# Minibinder variants against a phasin domain-containing protein

Target, a phasin domain-containing protein from Hyphomicrobiales (possibly a single domain of it): MTKESNSIQDAGNGQLNEMTLDFTKTLQAIFAEGADYTKKSVETRLALGEKLLGAKSFDTVIQIQTEYAKTAYADFVAEATKMGELHSELAKAAFRPAQQAITAMQGIQCTK

Starting minibinder, 85 residues: MIERLFEHYGLSDEEIDLVYETIDAYIASGGDEDEGLRLGRELMRKNPKAFFIFLMIFALFAPPSELPLYLELLKIAKEYMKKNN

In silico complex, binder last:
């Protein structure tokens, strides 16, 4: 009784801590990625501003903005892909405990 | 940096005032897309050079998905400025 109760409680607490840690780490990765992308985006836009201050014609402005747009779009797509992967990992971290509980319930049924 | 851009492209006080008025109105709308289009069309009619500089500034802050639109508008504004240059 006491041994089983303590073991179940310890296993439950350990599993809950792992689930919380996995979810928290994934959520932190999402915020860190967003912050990193934002910082790099600001730095790139400041560099764009400096290039525009060097432009001597409106044709050059359009050329500079065109090259920026190509790079910015590519970076945006890459960020969206990476964020999509992180959000998928977040969903898996939330789903994994439910899946483990279902598997355990199925195992209990099988022991009969 | 915006002030340096105004100086670099030789905007008059009137042109600078028009750009700031348009920016302020857009911000006051909460960044409403329909209001932005209306404000842009109005600025284009009043002063194509001011409109070009306005677009250049907004492209600095625009999400990447909007950049093709700003590039096309910049080309249109440049063509209208040819009448005065």
């Amino acid at each position: 009784m006491t041994k089983e109760s303590n073991s179940i409680q310890d296993a439950g607490n350990g599993q809950l801590n792992e689930m919380t840690l996995d979810f928290t780490k994934t959520l932190q990765a999402i915020f860190a990625e967003g912050a990193d992308y934002t910082k790099k985006s600001v730095e790139t836009r400041l560099a764009l501003g400096e290039k525009l201050l060097g432009a001597k014609s409106f044709d050059t402005v359009i050329q500079i903005q065109t090259e920026y747009a190509k790079t910015a779009y590519a970076d945006f797509v890459a960020e969206a892909t990476k964020m999509g992967e992180l959000h998928s990992e977040l969903a898996k971290a939330a789903f994994r405990p439910a899946q483990q509980a279902i598997t355990a319930m199925q195992g209990i049924q099988c022991t009969k | 940096m915006i002030e340096r851009l105004f100086e670099h492209y030789g905007l008059s006080d009137e042109e600078i005032d028009l750009v700031y008025e348009t920016i302020d109105a857009y911000i006051a709308s909460g960044g409403d897309e329909d209001e932005g289009l209306r404000l842009g069309r109005e600025l284009m009619r009043k002063n194509p050079k001011a409109f070009f500089i306005f677009l250049m500034i907004f492209a600095l802050f625009a999400p990447p998905s909007e950049l093709p639109l700003y590039l096309e508008l910049l080309k249109i504004a440049k063509e209208y400025m040819k009448k005065n240059n």

The site is mostly helical. Target L48, L52, L53, F58, V61 and I62 form a hydrophobic surface on either side of a short loop, A55 to S57. Target Y68, A69, A72, Y73 and F76 extend it, while R45, E50, D59, Q65 and T66 offer polar partners. The binder engages through helices 1, 4 and 5 and the loop joining the last two.

All structures and outcomes here are computed rather than measured, so each statement about binding is a prediction from a modeled interface. Each variant is made from, and compared with, the best design so far, called the incumbent.

## 1. L5I

L5I, in binder helix 1, is predicted to be neutral. Leucine lies against target L52 and L53, whereas isoleucine reaches only L53, suggesting that this position can spare the L52 contact. The starting design remains the incumbent.

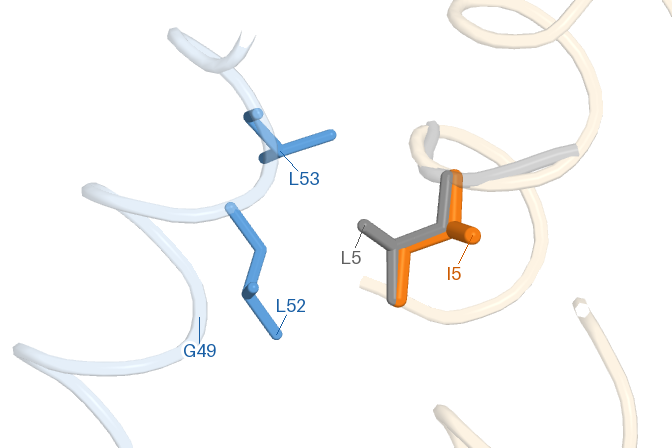
L5I near target G49, L52 and L53, with the old side chain gray, the new one orange and target residues blue. The close-ups each come from a single predicted structure, whose polar contacts are dashed; the discussion ignores those that don't recur across predictions.

## 2. H8Y

H8Y gives a poorer predicted binder and is dropped. In helix 1, histidine hydrogen-bonds to the backbone of target L53 and A55 and rests against L53. The tyrosine variant cannot be placed reliably, perhaps because the longer side chain cannot reproduce those bonds.

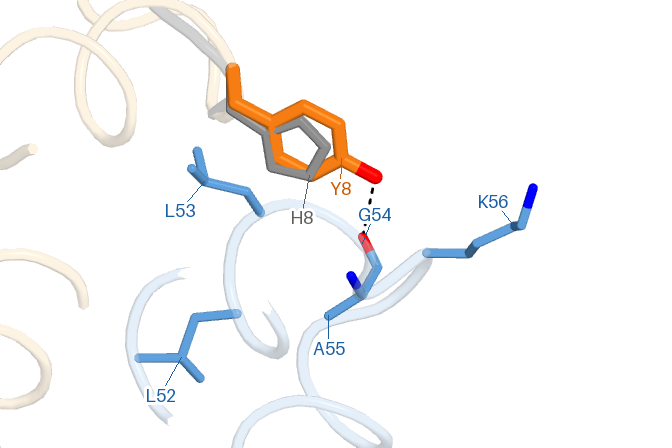
H8Y beside target residues L52 to K56.

## 3. R4I

The predicted effect of R4I is negative, so arginine stays. This helix 1 residue forms a salt bridge with target E50 and touches L53. The variant's pose is uncertain, but isoleucine cannot pair with a charge, which plausibly explains the loss.

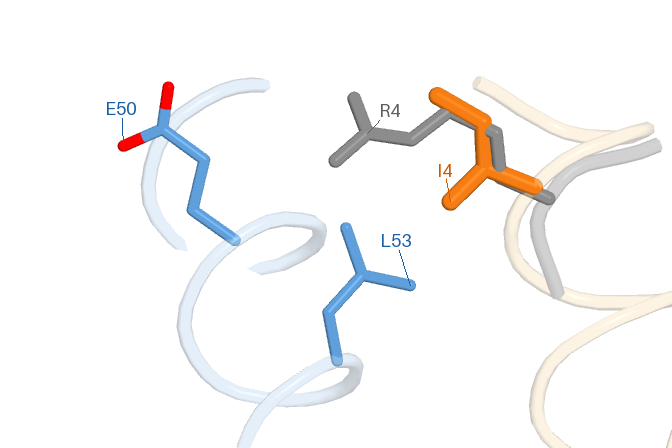
R4I with target E50 and L53.

## 4. L60I

L60I, in helix 4, is predicted to be beneficial and is carried forward. Isoleucine keeps the backbone hydrogen bond to target R45 and the contact with L48, and adds target L52. Branching closer to the backbone may fit this leucine patch better.

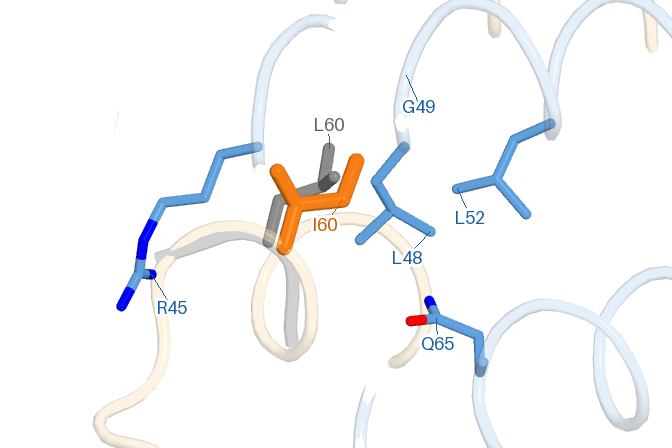
L60I among target R45, L48, G49, L52 and Q65.

## 5. L5F, Y9W and M56A

Together, L5F, Y9W and M56A are predicted to be strongly deleterious, and none is kept. All three original residues engage target L52, with binder Y9 and M56 also reaching target V61. No dependable pose emerges. Enlarging two side chains while shortening another may disrupt this shared packing, but the effects cannot be separated.

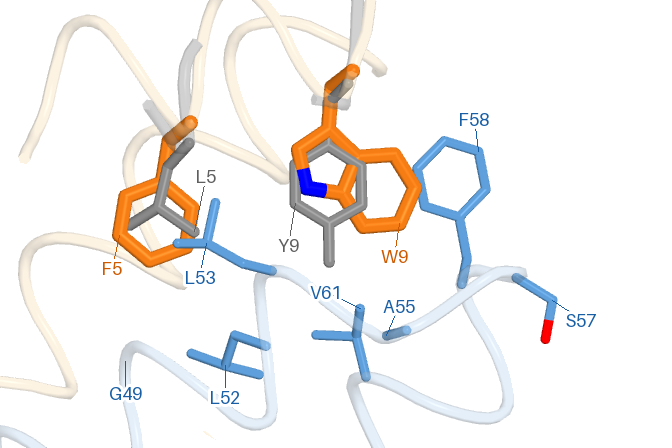
Y9W and L5F near target L52, L53, F58 and V61.

## 6. I53W and L71I

The variant with I53W and L71I is a poorer predicted binder and is set aside. In helix 4, W53 meets target F58, which isoleucine only grazes. In helix 5, I71 adds target A69 to Q65 and T66. Elsewhere, binder Y9 loses target F58, binder L74 loses target I62, and a backbone bond to target Q65 shifts from binder M56 to A59. The losses may outweigh the local gains.

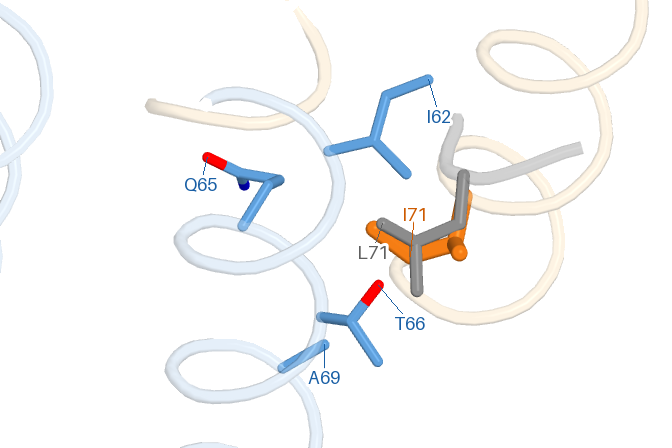
L71I with target I62, Q65, T66 and A69.

## 7. L5P

L5P has a large negative predicted effect and is discarded. Leucine contacts target L52 and L53, while the proline variant has no trustworthy pose. Since isoleucine is tolerated here, the likely problem is that proline, lacking a backbone amide hydrogen, distorts helix 1.

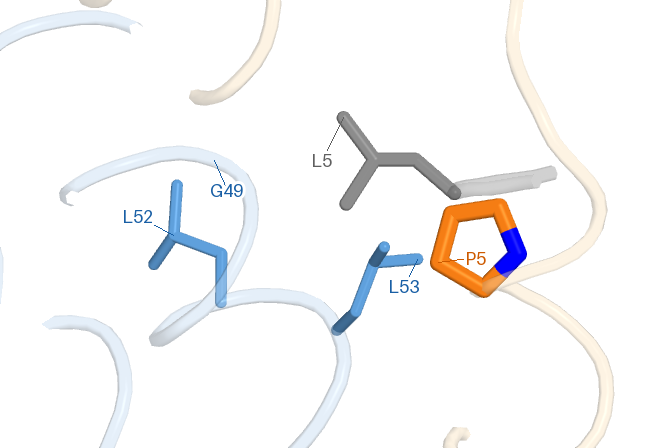
L5P beside target G49, L52 and L53.

## 8. A59T and L74I

Combining A59T and L74I yields a much poorer predicted binder, and the incumbent stands. Binder A59 in helix 4 only brushes target Q65 and Y68, and L74 in helix 5 meets target I62. The new contacts are uncertain. Both replacements are β-branched and might strain their helices, though neither is tested alone.

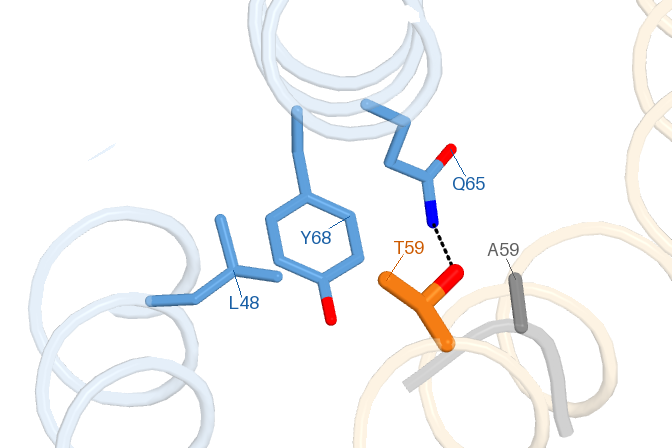
A59T near target L48, Q65 and Y68.

## 9. L71M and M81L

L71M with M81L has a positive predicted effect, and both helix 5 mutations join the incumbent. Position 71 moves from target Q65 and T66 to Y73. L81 retains methionine's contact with target F58 and adds D59 and I62. Other contacts shift too: binder M56, for example, gains target F58 but loses its backbone bond to Q65. Broader hydrophobic packing may explain the pair's advantage.

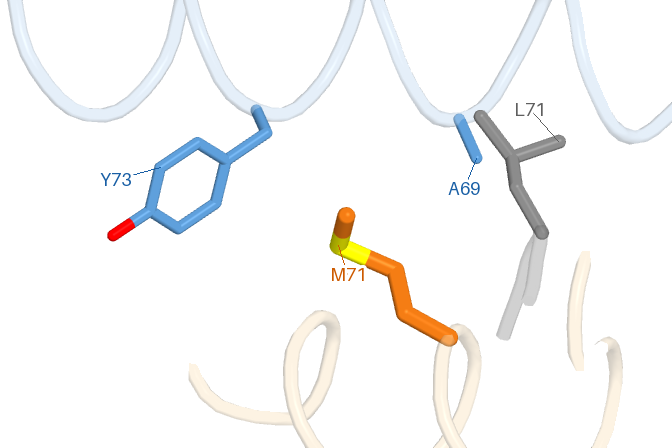
L71M with target A69 and Y73, the old binder superimposed on the new pose.

## 10. Y9W, F52L and M56Q

Y9W, F52L and M56Q make a better predicted binder, which becomes the incumbent. Tryptophan gives up tyrosine's hydrogen bond to the target L52 backbone, keeps F58 and spreads across A55, K56, S57 and V61. In helix 4, binder L52 keeps target F58 but loses I62, while Q56 keeps target L52 and V61 but loses F58.

The larger ring's coverage of the loop plausibly helps. However, Y9W also appears in variant 5, so any benefit seems to depend on the surrounding residues.

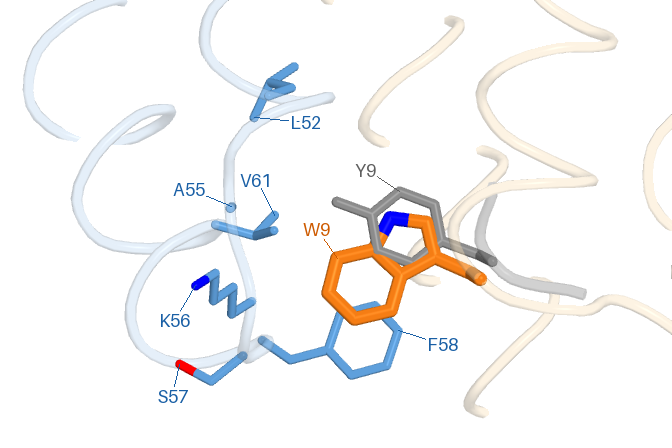
Y9W with target L52, A55 to F58, and V61.

## 11. Y70L

Y70L, in helix 5, leaves predicted binding about the same and is not adopted. Tyrosine hydrogen-bonds to target Q65, including its backbone, and lies against Y68 and A69. Leucine makes only glancing contact. New packing elsewhere, such as binder S65 on target F76 and binder L67 on target Y68, may compensate.

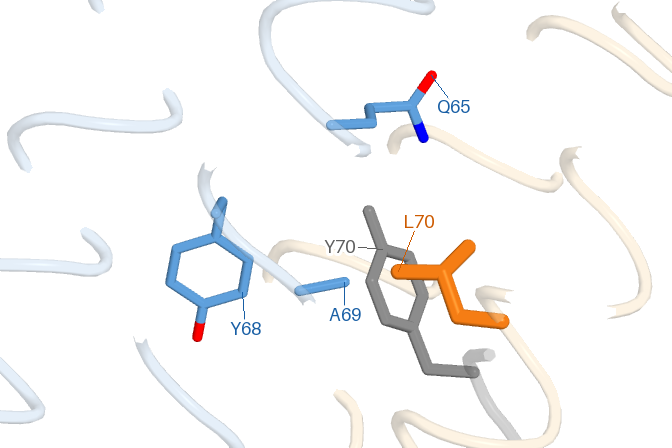
Y70L beside target Q65, Y68 and A69.

## 12. W9Y and L67I

The pair W9Y and L67I is predicted to be highly deleterious and is rejected. Position 9 retains only target F58, losing the loop and V61. In helix 5, I67 adds target Y73 to A72, while binder Y70 loses its bond to the target Q65 backbone. Reduced loop coverage is a plausible cause, though L67I may contribute.

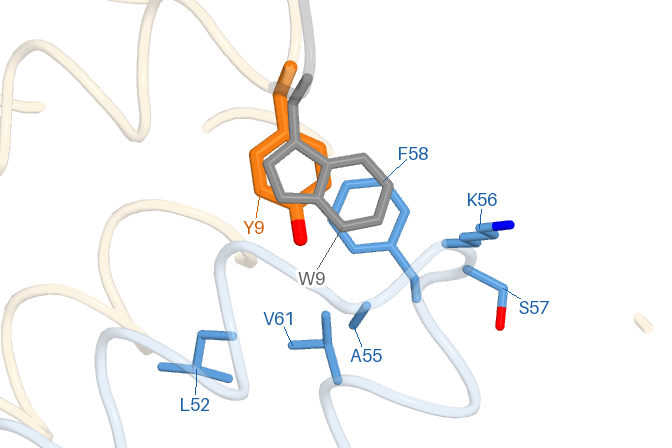
W9Y near target A55, K56, S57, F58 and V61.

## 13. I53V, Q56M and I60L

The combined predicted effect of I53V, Q56M and I60L is negative, so helix 4 stays unchanged. The shorter V53 loses target F58, which M56 picks up, and L60 trades target G49 for L48. Binder Y70 also loses some of its contacts. The result agrees with the preference for I60 in variant 4 without isolating it.

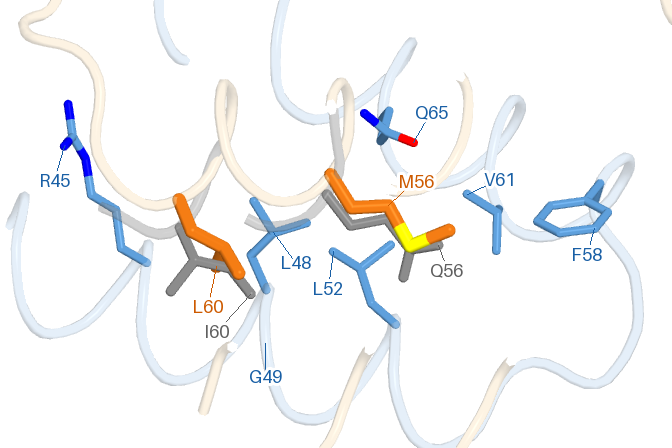
I60L and Q56M among target R45, L48, G49, L52, F58 and V61.

## 14. K78Y

K78Y is a neutral change in the prediction, and lysine is retained. Tyrosine preserves this helix 5 position's contact with target I62 but loses the packing and hydrogen bond with T66. That bond therefore appears dispensable.

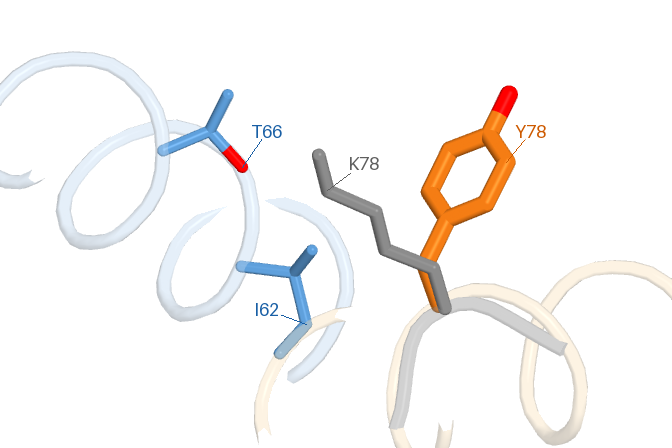
K78Y with target I62 and T66.

## 15. P64I and L74G

With P64I and L74G, the design is a poorer predicted binder, and neither is kept. Loop position 64 keeps target F76 and exchanges Y37 for A72. Glycine loses leucine's packing against target I62, Q65 and T66. Removing a proline and introducing a glycine may also loosen the binder's backbone.

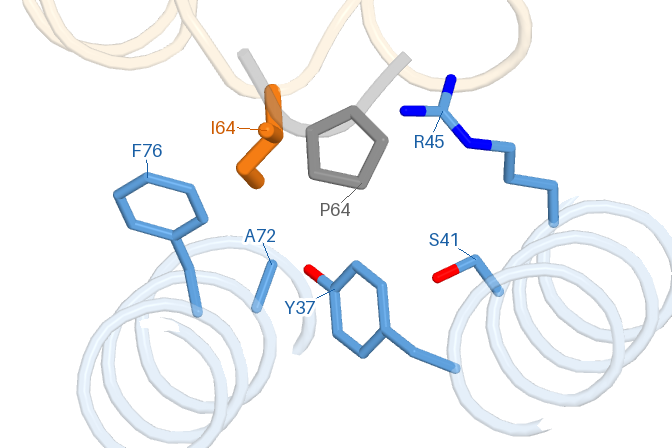
P64I near target Y37, A72 and F76.

## 16. L81R

L81R has little predicted effect, so leucine stays. Arginine keeps target I62 and contacts D59 in place of F58. Binder K49 now reaches target F58, possibly offsetting that loss.

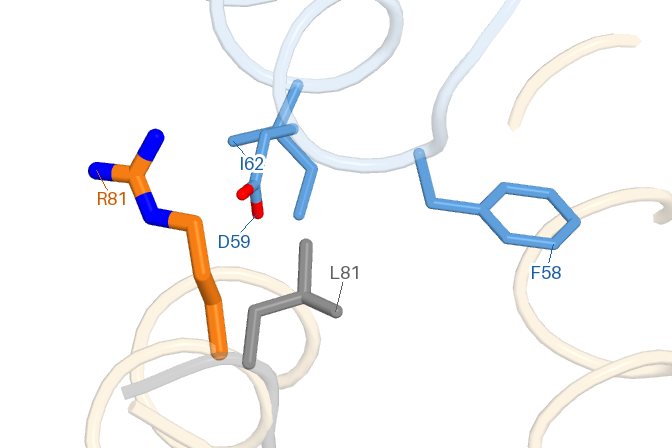
L81R beside target F58, D59 and I62.

## 17. W9Y, L52M and L81Y

W9Y, L52M and L81Y are jointly predicted to be deleterious, leaving the incumbent in place. Y9 bonds to the target L52 backbone and keeps F58 and V61, but loses A55 to S57. Binder M52 adds target I62, and Y81 keeps leucine's partners. Uncovering the loop may again be costly, as may losing the backbone bond between binder F61 and target R45.

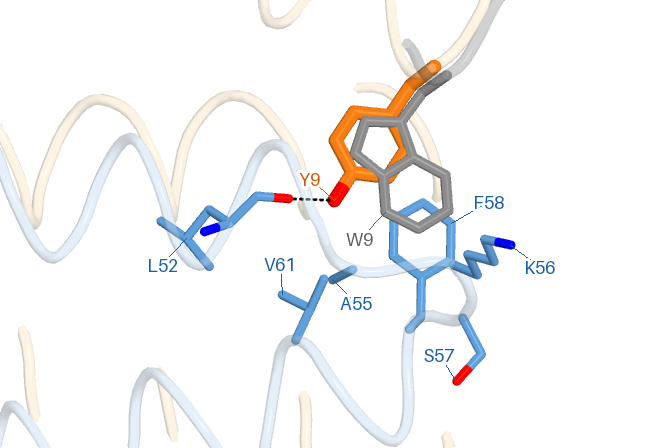
W9Y with target L52, A55 to F58, and V61.

## The best design

The best design overall is variant 10: MIERLFEHWGLSDEEIDLVYETIDAYIASGGDEDEGLRLGRELMRKNPKAFLIFLQIFAIFAPPSELPLYMELLKIAKEYLKKNN

It carries Y9W, F52L, M56Q, L60I, L71M and M81L. It is a far better predicted binder than the starting design, and its interface is modeled with confidence.

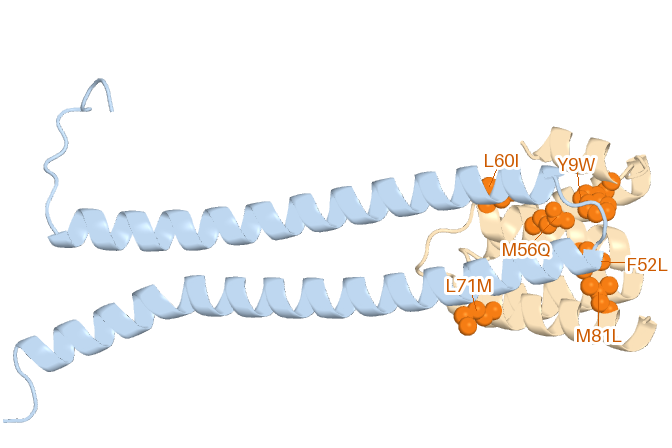
The final complex, with the target pale blue, the binder pale orange and side chains that differ from the start as orange spheres.

## What this target wants from a binder

In helix 1, the predictions favor R4 for pairing with target E50, H8 for bonding to the target backbone, and leucine or isoleucine at position 5. They also favor W9 across the target loop, although its gain appears only alongside F52L and M56Q.

In helix 4, isoleucine at position 60 is the only improvement isolated by a single mutation. The backbone of binder residues 60 to 62 holds target R45, aliphatic residues at binder positions 52 and 53 cover target F58, and Q56 lies against target L52 and V61.

Further along, the favored design sets nonpolar P64, L67, M71, L74 and L81 along the target helix running from F58 to F76. Binder positions 70, 78 and 81 each tolerate a chemically different side chain.

The predictions argue against proline in helix 1 and against the replacements tried at binder R4 and H8. With less certainty, because the mutations come in groups, they also disfavor replacing binder I53 or L74, or reverting W9. Extra contacts at one position do not ensure better predicted binding, since others can be lost elsewhere.